# Designing a minibinder for a NifU-like protein

Our target is the nitrogen fixation NifU-like protein from Weissella soli.

Target sequence: MALSNLDLLYRQVLVEYSQHPHHYGELAKRTGMGQGANASCGDRIVINVLRAETGLIAEIGWVGQGCAIHQASASMMSDLLVQHSVSEGRALIDQFLQLVRGDTVVQDGLGETVLLAGVQQFPARLPCATQPWHVMRDLLDEEKEVHHGRN

Starting binder sequence: NEEEVKELFDEIKELADRLEAAGVDGDIRDLILVLIAFQIQEGADRDEIREILAEIREEIEEALQ

Every structure and outcome here comes from computation rather than measurement, so real binding may differ.

## 1. Val34Leu

We begin with Val34Leu in the binder. Think of it as a large downgrade to predicted binding. Val34, on the second helix, nestles among the target's Ile69, Leu116, Gly118, Val119 and Phe122. With leucine, the model cannot place the binder reliably. The chemistry is still hydrophobic, so the likely trouble is shape: this pocket seems closely fitted to valine. The starting sequence remains our working design.

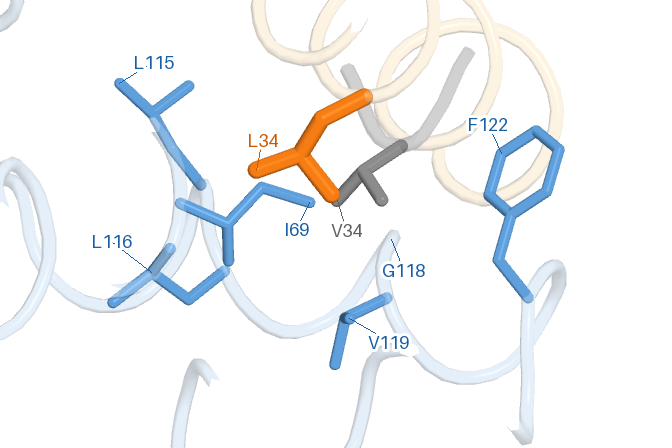
Val34Leu beside target Ile69, Leu116, Gly118, Val119 and Phe122, with the old side chain in gray, the new one in orange and target residues in blue. Only one of the repeated predictions is pictured each time, with dashes for its possible hydrogen bonds; some don't hold up in repeat predictions, and the text doesn't count them.

## 2. Asp27Tyr

If Asp27Tyr were made, predicted binding would be severely compromised. The binder's Asp27, on the same helix, forms a salt bridge with the target's Arg125, and the tyrosine variant has no dependable bound structure. We have traded a small, negative side chain for a large, neutral ring, so lost charge and added bulk could both contribute. We keep aspartate.

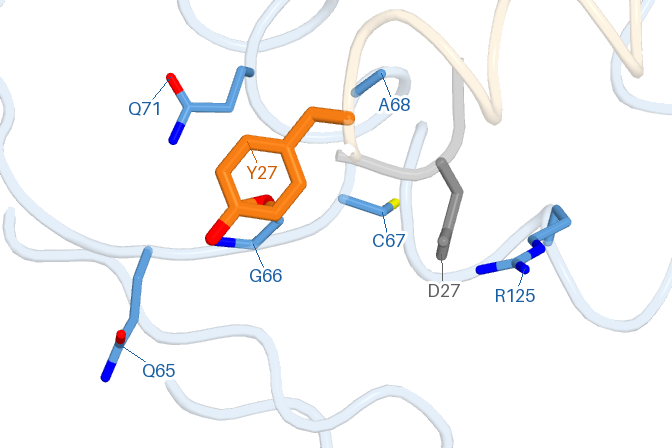
Asp27Tyr with target Cys67, Ala68, Gln71 and Arg125.

## 3. Leu33Gln, Leu35Met and Glu62Gly

The predicted verdict on Leu33Gln, Leu35Met and Glu62Gly together: binding worsens. Gln33 still rests against the target's Phe122. Met35 keeps target Val13, Leu14 and Leu115 but lets go of Tyr10, while binder position 62 makes no lasting contact either way. Elsewhere, the binder's Glu48 and Ile56 gain contacts and its Val24 loses one.

Weaker hydrophobic packing could be responsible, as could a glycine loosening the third helix. We cannot separate the substitutions, and we keep none.

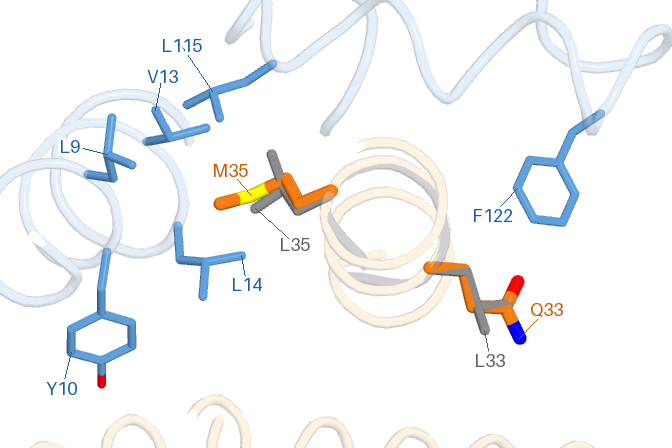
Leu35Met and Leu33Gln with target Tyr10, Val13, Leu14, Leu115 and Phe122.

## 4. Ile56Met

Our model suggests that Ile56Met greatly hinders recognition of the target. Ile56, on the binder's third helix, leans on target Tyr10, whereas methionine finds no stable partner. The whole binder repositions. Its Phe9 reaches target Gln121, but its Asp27 loses the salt bridge to Arg125 and its Leu35 leaves Leu14. The branched isoleucine may brace the original arrangement better than a flexible chain can, and it stays.

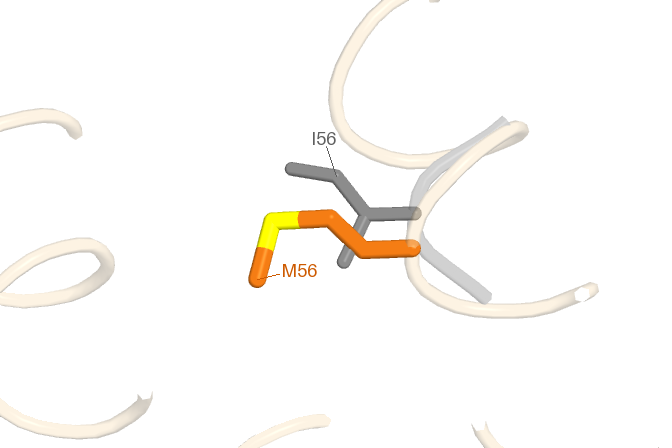
Ile56Met, with the old binder laid onto the new pose and no target residue near enough to draw.

## 5. Leu19Met, Val34Leu and Leu35Arg

For the variant combining Leu19Met, Val34Leu and Leu35Arg, the interface is predicted to bind far worse. Originally, the binder's Leu19 only grazes target Leu14 and Val15, while Val34 and Leu35 lie against hydrophobic surface. Now no trustworthy complex emerges.

Placing a charge on that surface could be costly. But remember that Val34Leu did comparable damage alone, so we learn little about the other two substitutions. The working design stands.

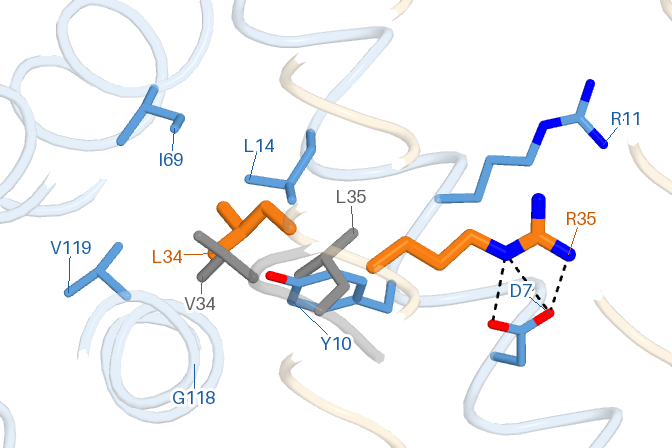
Val34Leu and Leu35Arg with target Tyr10, Arg11, Leu14, Ile69, Gly118 and Val119.

## 6. Leu19Phe, Leu33Arg and Ile52Val

With Leu19Phe, Leu33Arg and Ile52Val, predicted affinity comes out far behind the working design. Leu19 sits at the interface's fringe, Leu33 meets target Phe122, and Ile52 meets target Tyr10. The variant's docking is too uncertain to read. Arginine might be repelled by the target's Arg125, and valine might fall short of Tyr10, but neither idea is tested alone. We leave all three behind.

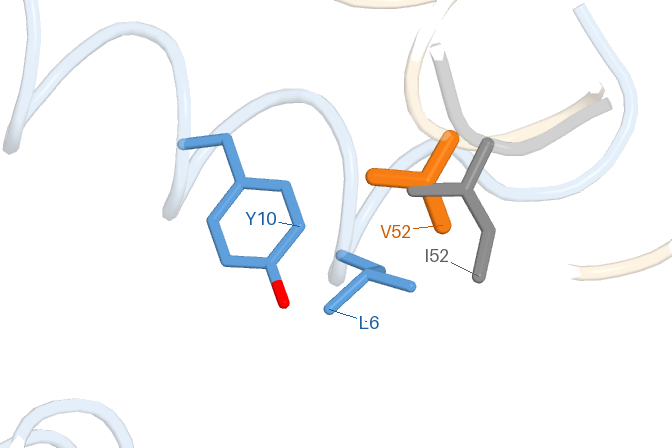
Ile52Val near target Leu6 and Tyr10, with the variant laid onto the earlier design's pose.

## 7. Leu19Phe, Gln39Trp and Ala63Gln

Now take Leu19Phe, Gln39Trp and Ala63Gln, and think of them as a major downgrade to expected binding. The binder's Gln39 packs against target Tyr10 and hydrogen-bonds to it; tryptophan touches Leu9 instead. Gln63 gives up alanine's contact with target Arg11, and Phe19 finds no regular partner.

The binder moves much as it did with Ile56Met, again breaking the salt bridge from its Asp27 to Arg125. Those lost polar interactions may matter, though we cannot blame one substitution. Nothing carries forward.

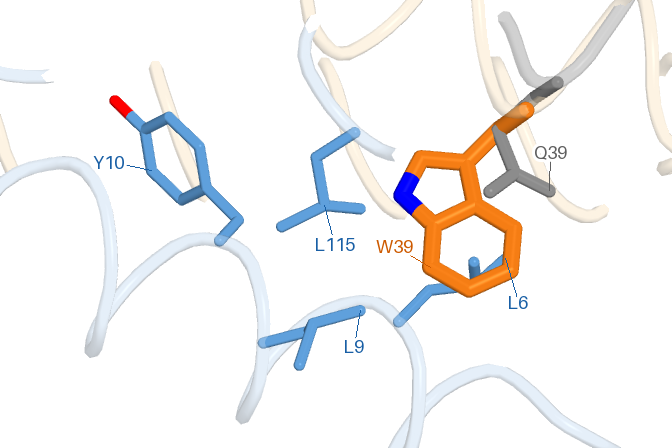
Gln39Trp with target Leu6, Leu9, Tyr10 and Leu115.

## 8. Gln41Ser

Were we to make Gln41Ser, modelled binding would probably be badly compromised. Gln41, toward the end of the binder's second helix, lies against target Gln120. With serine, the prediction settles on no convincing arrangement. Both residues are polar, so polarity alone seems insufficient; serine may simply lack the reach. Glutamine stays.

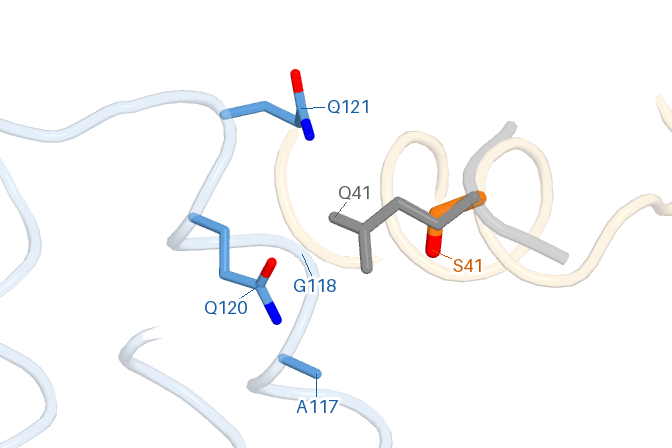
Gln41Ser with target Ala117, Gly118, Gln120 and Gln121.

## 9. Ala37Ser

For Ala37Ser, the computed verdict is sharply worsened binding. The binder's Ala37 tucks its methyl group against target Gly118, Gln121 and Phe122. Adding just a hydroxyl leaves the model unsure where the binder belongs. A plausible reading is that this tight spot would bury the hydroxyl without a hydrogen-bond partner. Serine also favors helices less than alanine does. We retain alanine.

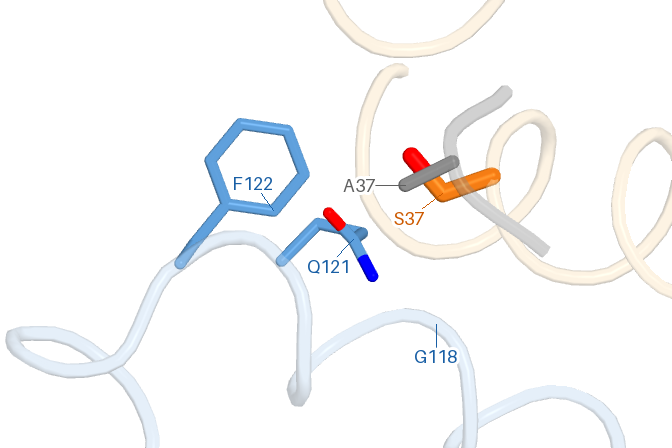
Ala37Ser with target Gly118, Gln121 and Phe122.

## 10. Leu31Trp

The model suggests that Leu31Trp strongly impairs recognition. The binder's Leu31 spans two target segments, touching Val13 and Leu14 on one side and Ala68 and Ile69 on the other. Tryptophan yields no credible complex. Its rigid double ring is probably too large for the space leucine fills, so we stay with leucine.

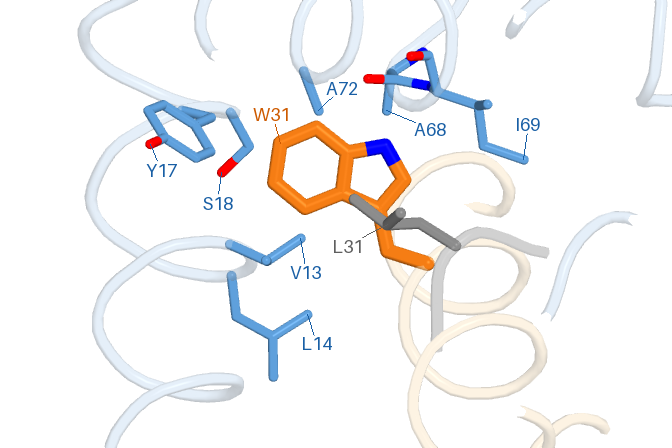
Leu31Trp with target Val13, Leu14, Tyr17, Ala68 and Ile69.

## 11. Gln39Met

The Gln39Met variant is expected to bind much worse. Methionine still lies against target Tyr10 and also reaches Leu6, but glutamine's hydrogen bond to Tyr10 disappears. Farther away, the binder's Asp27 loses its salt bridge to target Arg125 and touches Cys67.

The variant containing Trp39 lost those same polar interactions. In this arrangement, then, hydrophobic contact at position 39 seems a poor trade for the hydrogen bond. Our working design is still the starting sequence.

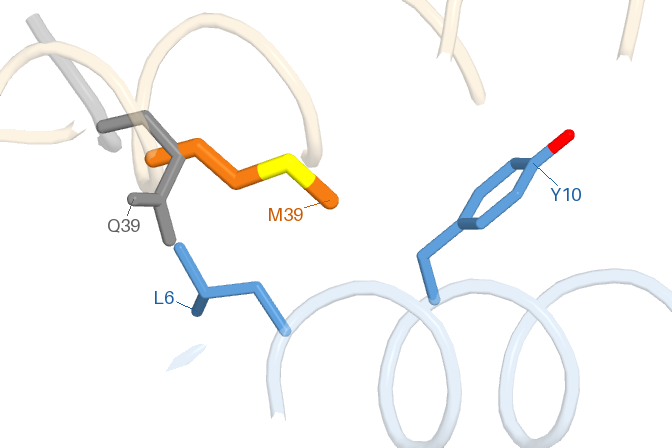
Gln39Met with target Leu6 and Tyr10.

## 12. Leu35Gln, Phe38Tyr and Ile52Phe

With Leu35Gln, Phe38Tyr and Ile52Phe, predicted affinity comes out ahead of the working design. Leu35 offered only nonpolar contact, to target Tyr10, Val13, Leu14 and Leu115. Gln35 stays against Leu14 while hydrogen-bonding to target Gln12 and the backbone of Val13 and Leu14. Tyr38 preserves phenylalanine's contacts with target Val114, Leu115 and Ala117 and adds a hydrogen bond to Gln107. At binder position 52, the partner changes from target Tyr10 to Leu8 and Gln12.

The binder also settles differently. Its Phe9 meets target Gln121, and its Asp27 touches Cys67 and hydrogen-bonds to the backbone of Ala68. In exchange, binder Val24, Leu31 and Ile32 release target Ser18, Val13 and Leu14, respectively.

We saw some of these changes in variants 4 and 7, so movement alone is unlikely to explain the gain. More plausibly, the new polar groups find partners while much of the packing survives. No single substitution can take the credit, and all three enter our new working design.

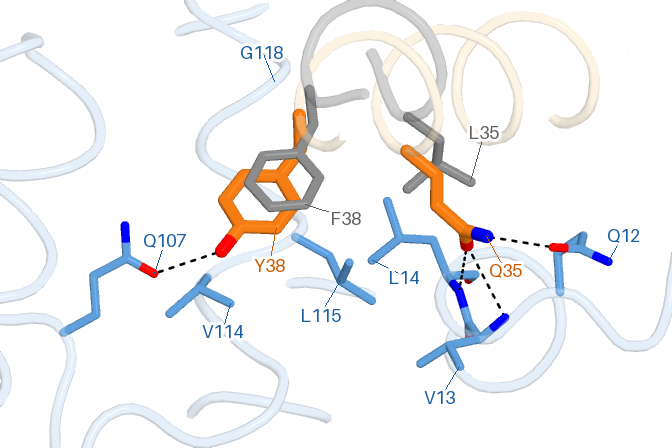
Phe38Tyr and Leu35Gln with target Gln12, Val13, Leu14, Gln107, Val114 and Leu115.

## 13. Gln41Met

On this background, think of Gln41Met as a downgrade to predicted binding. The binder's Gln41 now hydrogen-bonds to target Gln121. Methionine replaces that bond with packing against Ala117 and Gln120. Other contacts rearrange too, and binder Gln35 loses its hydrogen bond to target Gln12.

Recall that serine was polar but short; methionine is long but nonpolar. Although their backgrounds differ, together they suggest that this position needs both reach and hydrogen bonding. We keep Gln41.

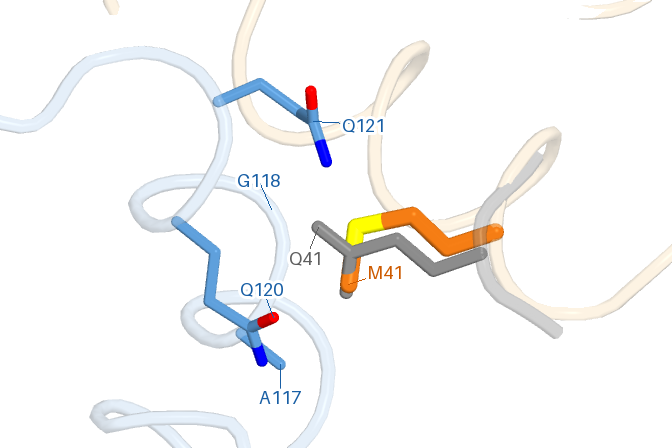
Gln41Met with target Ala117, Gly118, Gln120 and Gln121.

## 14. Gly23Phe

If we made Gly23Phe, predicted binding would suffer greatly. Gly23 lies in the loop between the binder's first two helices and just brushes target Leu3. With phenylalanine, no reliable docking is found. So faint a contact explains little. Glycine can adopt backbone angles that other residues resist, and this turn may depend on that freedom. Gly23 remains.

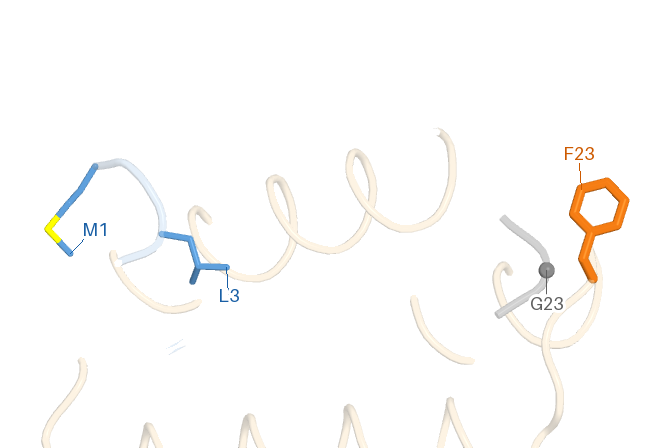
Gly23Phe with target Met1 and Leu3.

## 15. Arg18Ala

The verdict on Arg18Ala: modelled binding is much worse. Arg18, on the binder's first helix, has no persistent contact with the target, yet the alanine variant cannot be positioned with any certainty. The contacts do not explain this. Arginine might support the binder's own fold, but that is conjecture. We leave it in place.

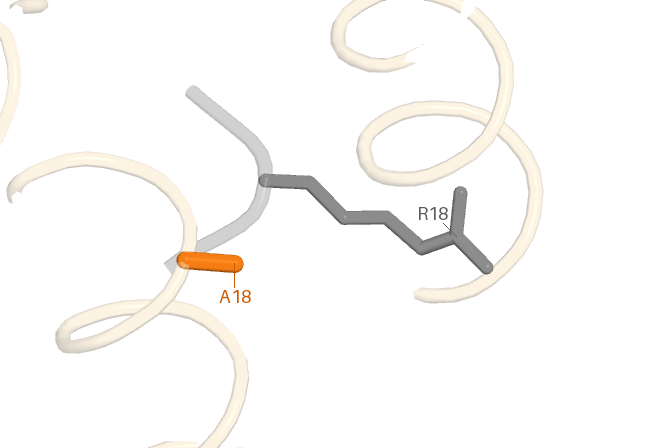
Arg18Ala, with no target residue close enough to show.

## 16. Val34Ala

Our model suggests that Val34Ala severely hinders recognition. In the working design, Val34 is surrounded by target Leu14, Leu116, Gly118, Val119 and Phe122. Alanine gives no well-defined complex, presumably because it leaves that pocket underfilled. We have now gone larger with leucine and smaller with alanine, and both results point to a narrow tolerance for size and shape. Valine stays.

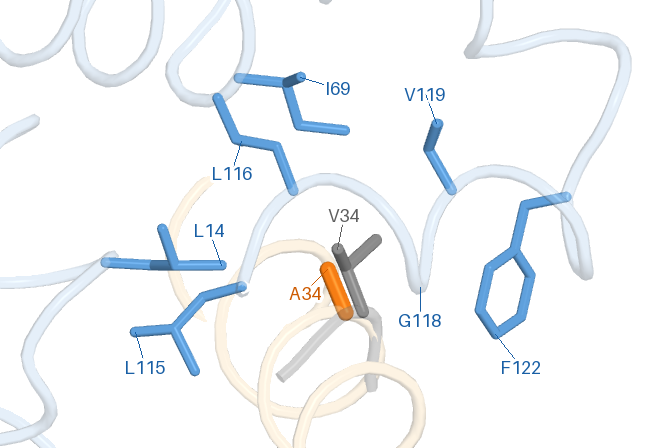
Val34Ala near target Leu14, Leu116, Gly118, Val119 and Phe122, with the variant laid onto the earlier design's pose.

## 17. Glu59Lys

For the Glu59Lys variant, the interface is predicted to bind worse. Glu59, on the binder's third helix, lies against target Leu6, Asp7 and Leu8 and hydrogen-bonds to the backbone of Asp7, Leu8 and Leu9. Lysine holds none of these contacts, and binder Phe52 also loses target Gln12.

Why might charge matter here? Backbone NH groups at the start of a helix welcome a negative carboxylate, and lysine cannot accept their hydrogen bonds. That probably accounts for the loss, and we keep glutamate.

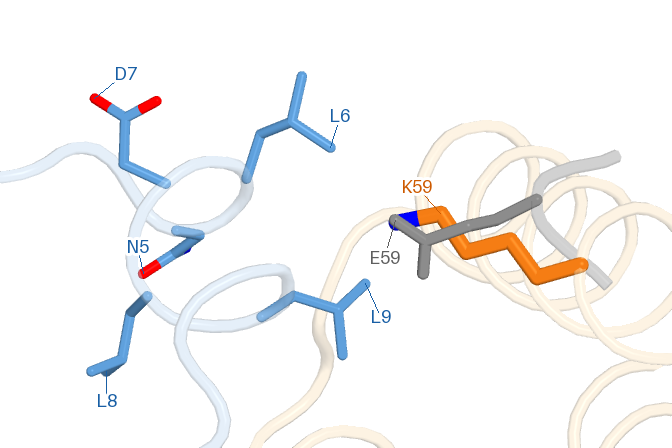
Glu59Lys with target Asn5, Leu6, Asp7, Leu8 and Leu9.

## 18. Ala16Gly

The predicted affinity of Ala16Gly, set against the working design, comes out ahead. Neither residue at this position in the binder's first helix makes sustained contact with the target. Elsewhere, binder Glu59 stops packing against target Asp7 but retains its backbone hydrogen bonds. The contacts offer no explanation, and glycine usually destabilizes a helix, so I would draw no general rule. We carry Ala16Gly forward.

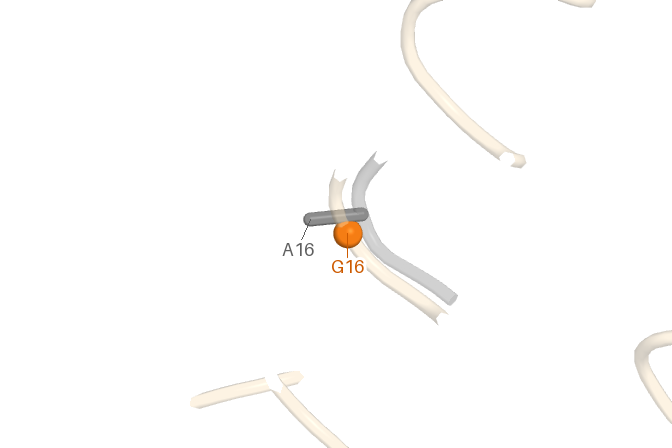
Ala16Gly, with no target residue within drawing range.

## What this target wants from a binder

Our best design combines Ala16Gly, Leu35Gln, Phe38Tyr and Ile52Phe. It is predicted to bind far better than the starting sequence, and its interface is modelled with confidence.

Final binder sequence: NEEEVKELFDEIKELGDRLEAAGVDGDIRDLILVQIAYQIQEGADRDEIREFLAEIREEIEEALQ

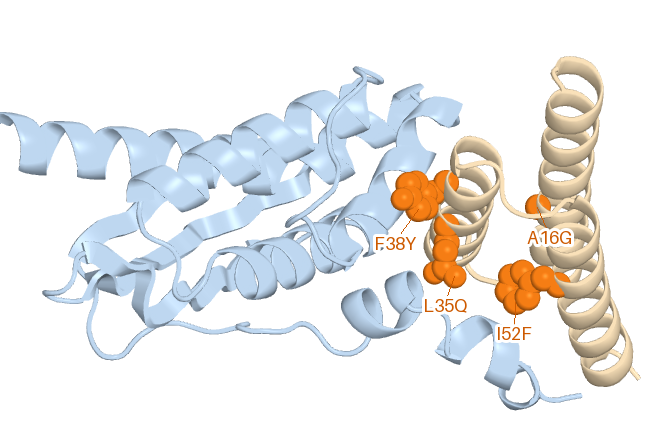
The whole final complex, with the target in pale blue, the binder in pale orange and side chains that differ from the start as orange spheres.

So what do the predictions favor? First, closely fitted nonpolar side chains on the binder's second helix. That means leucine at 31 against target Leu14, Val15, Ala68 and Ile69, valine at 34 in the pocket around Leu116 and Val119, and alanine at 37 against Gly118. Binder Ile28, Ile32 and Leu33 extend this surface.

Second, they favor polar groups that reach a partner. Binder Gln41 bonds to target Gln121 and the Ala117 backbone. Gln35 bonds to target Gln12 and the neighboring backbone, while Tyr38 bonds to target Gln107. The evidence supports these last two as a set with Phe52, which covers target Leu8 and Gln12.

Third, they favor acidic side chains: binder Asp27 and Asp30 facing target Arg125, and Glu59 facing the backbone of target Asp7 through Leu9.

The predictions discourage extra bulk at binder position 31, resizing 34, adding a hydroxyl at 37, shortening 41 and removing the negative charge at 27 or 59. They also discourage methionine in place of Gln41 and, at least in the starting arrangement, Gln39 or Ile56. And they favor keeping Arg18 and Gly23, which remind us that a residue can matter while making little or no contact with the target.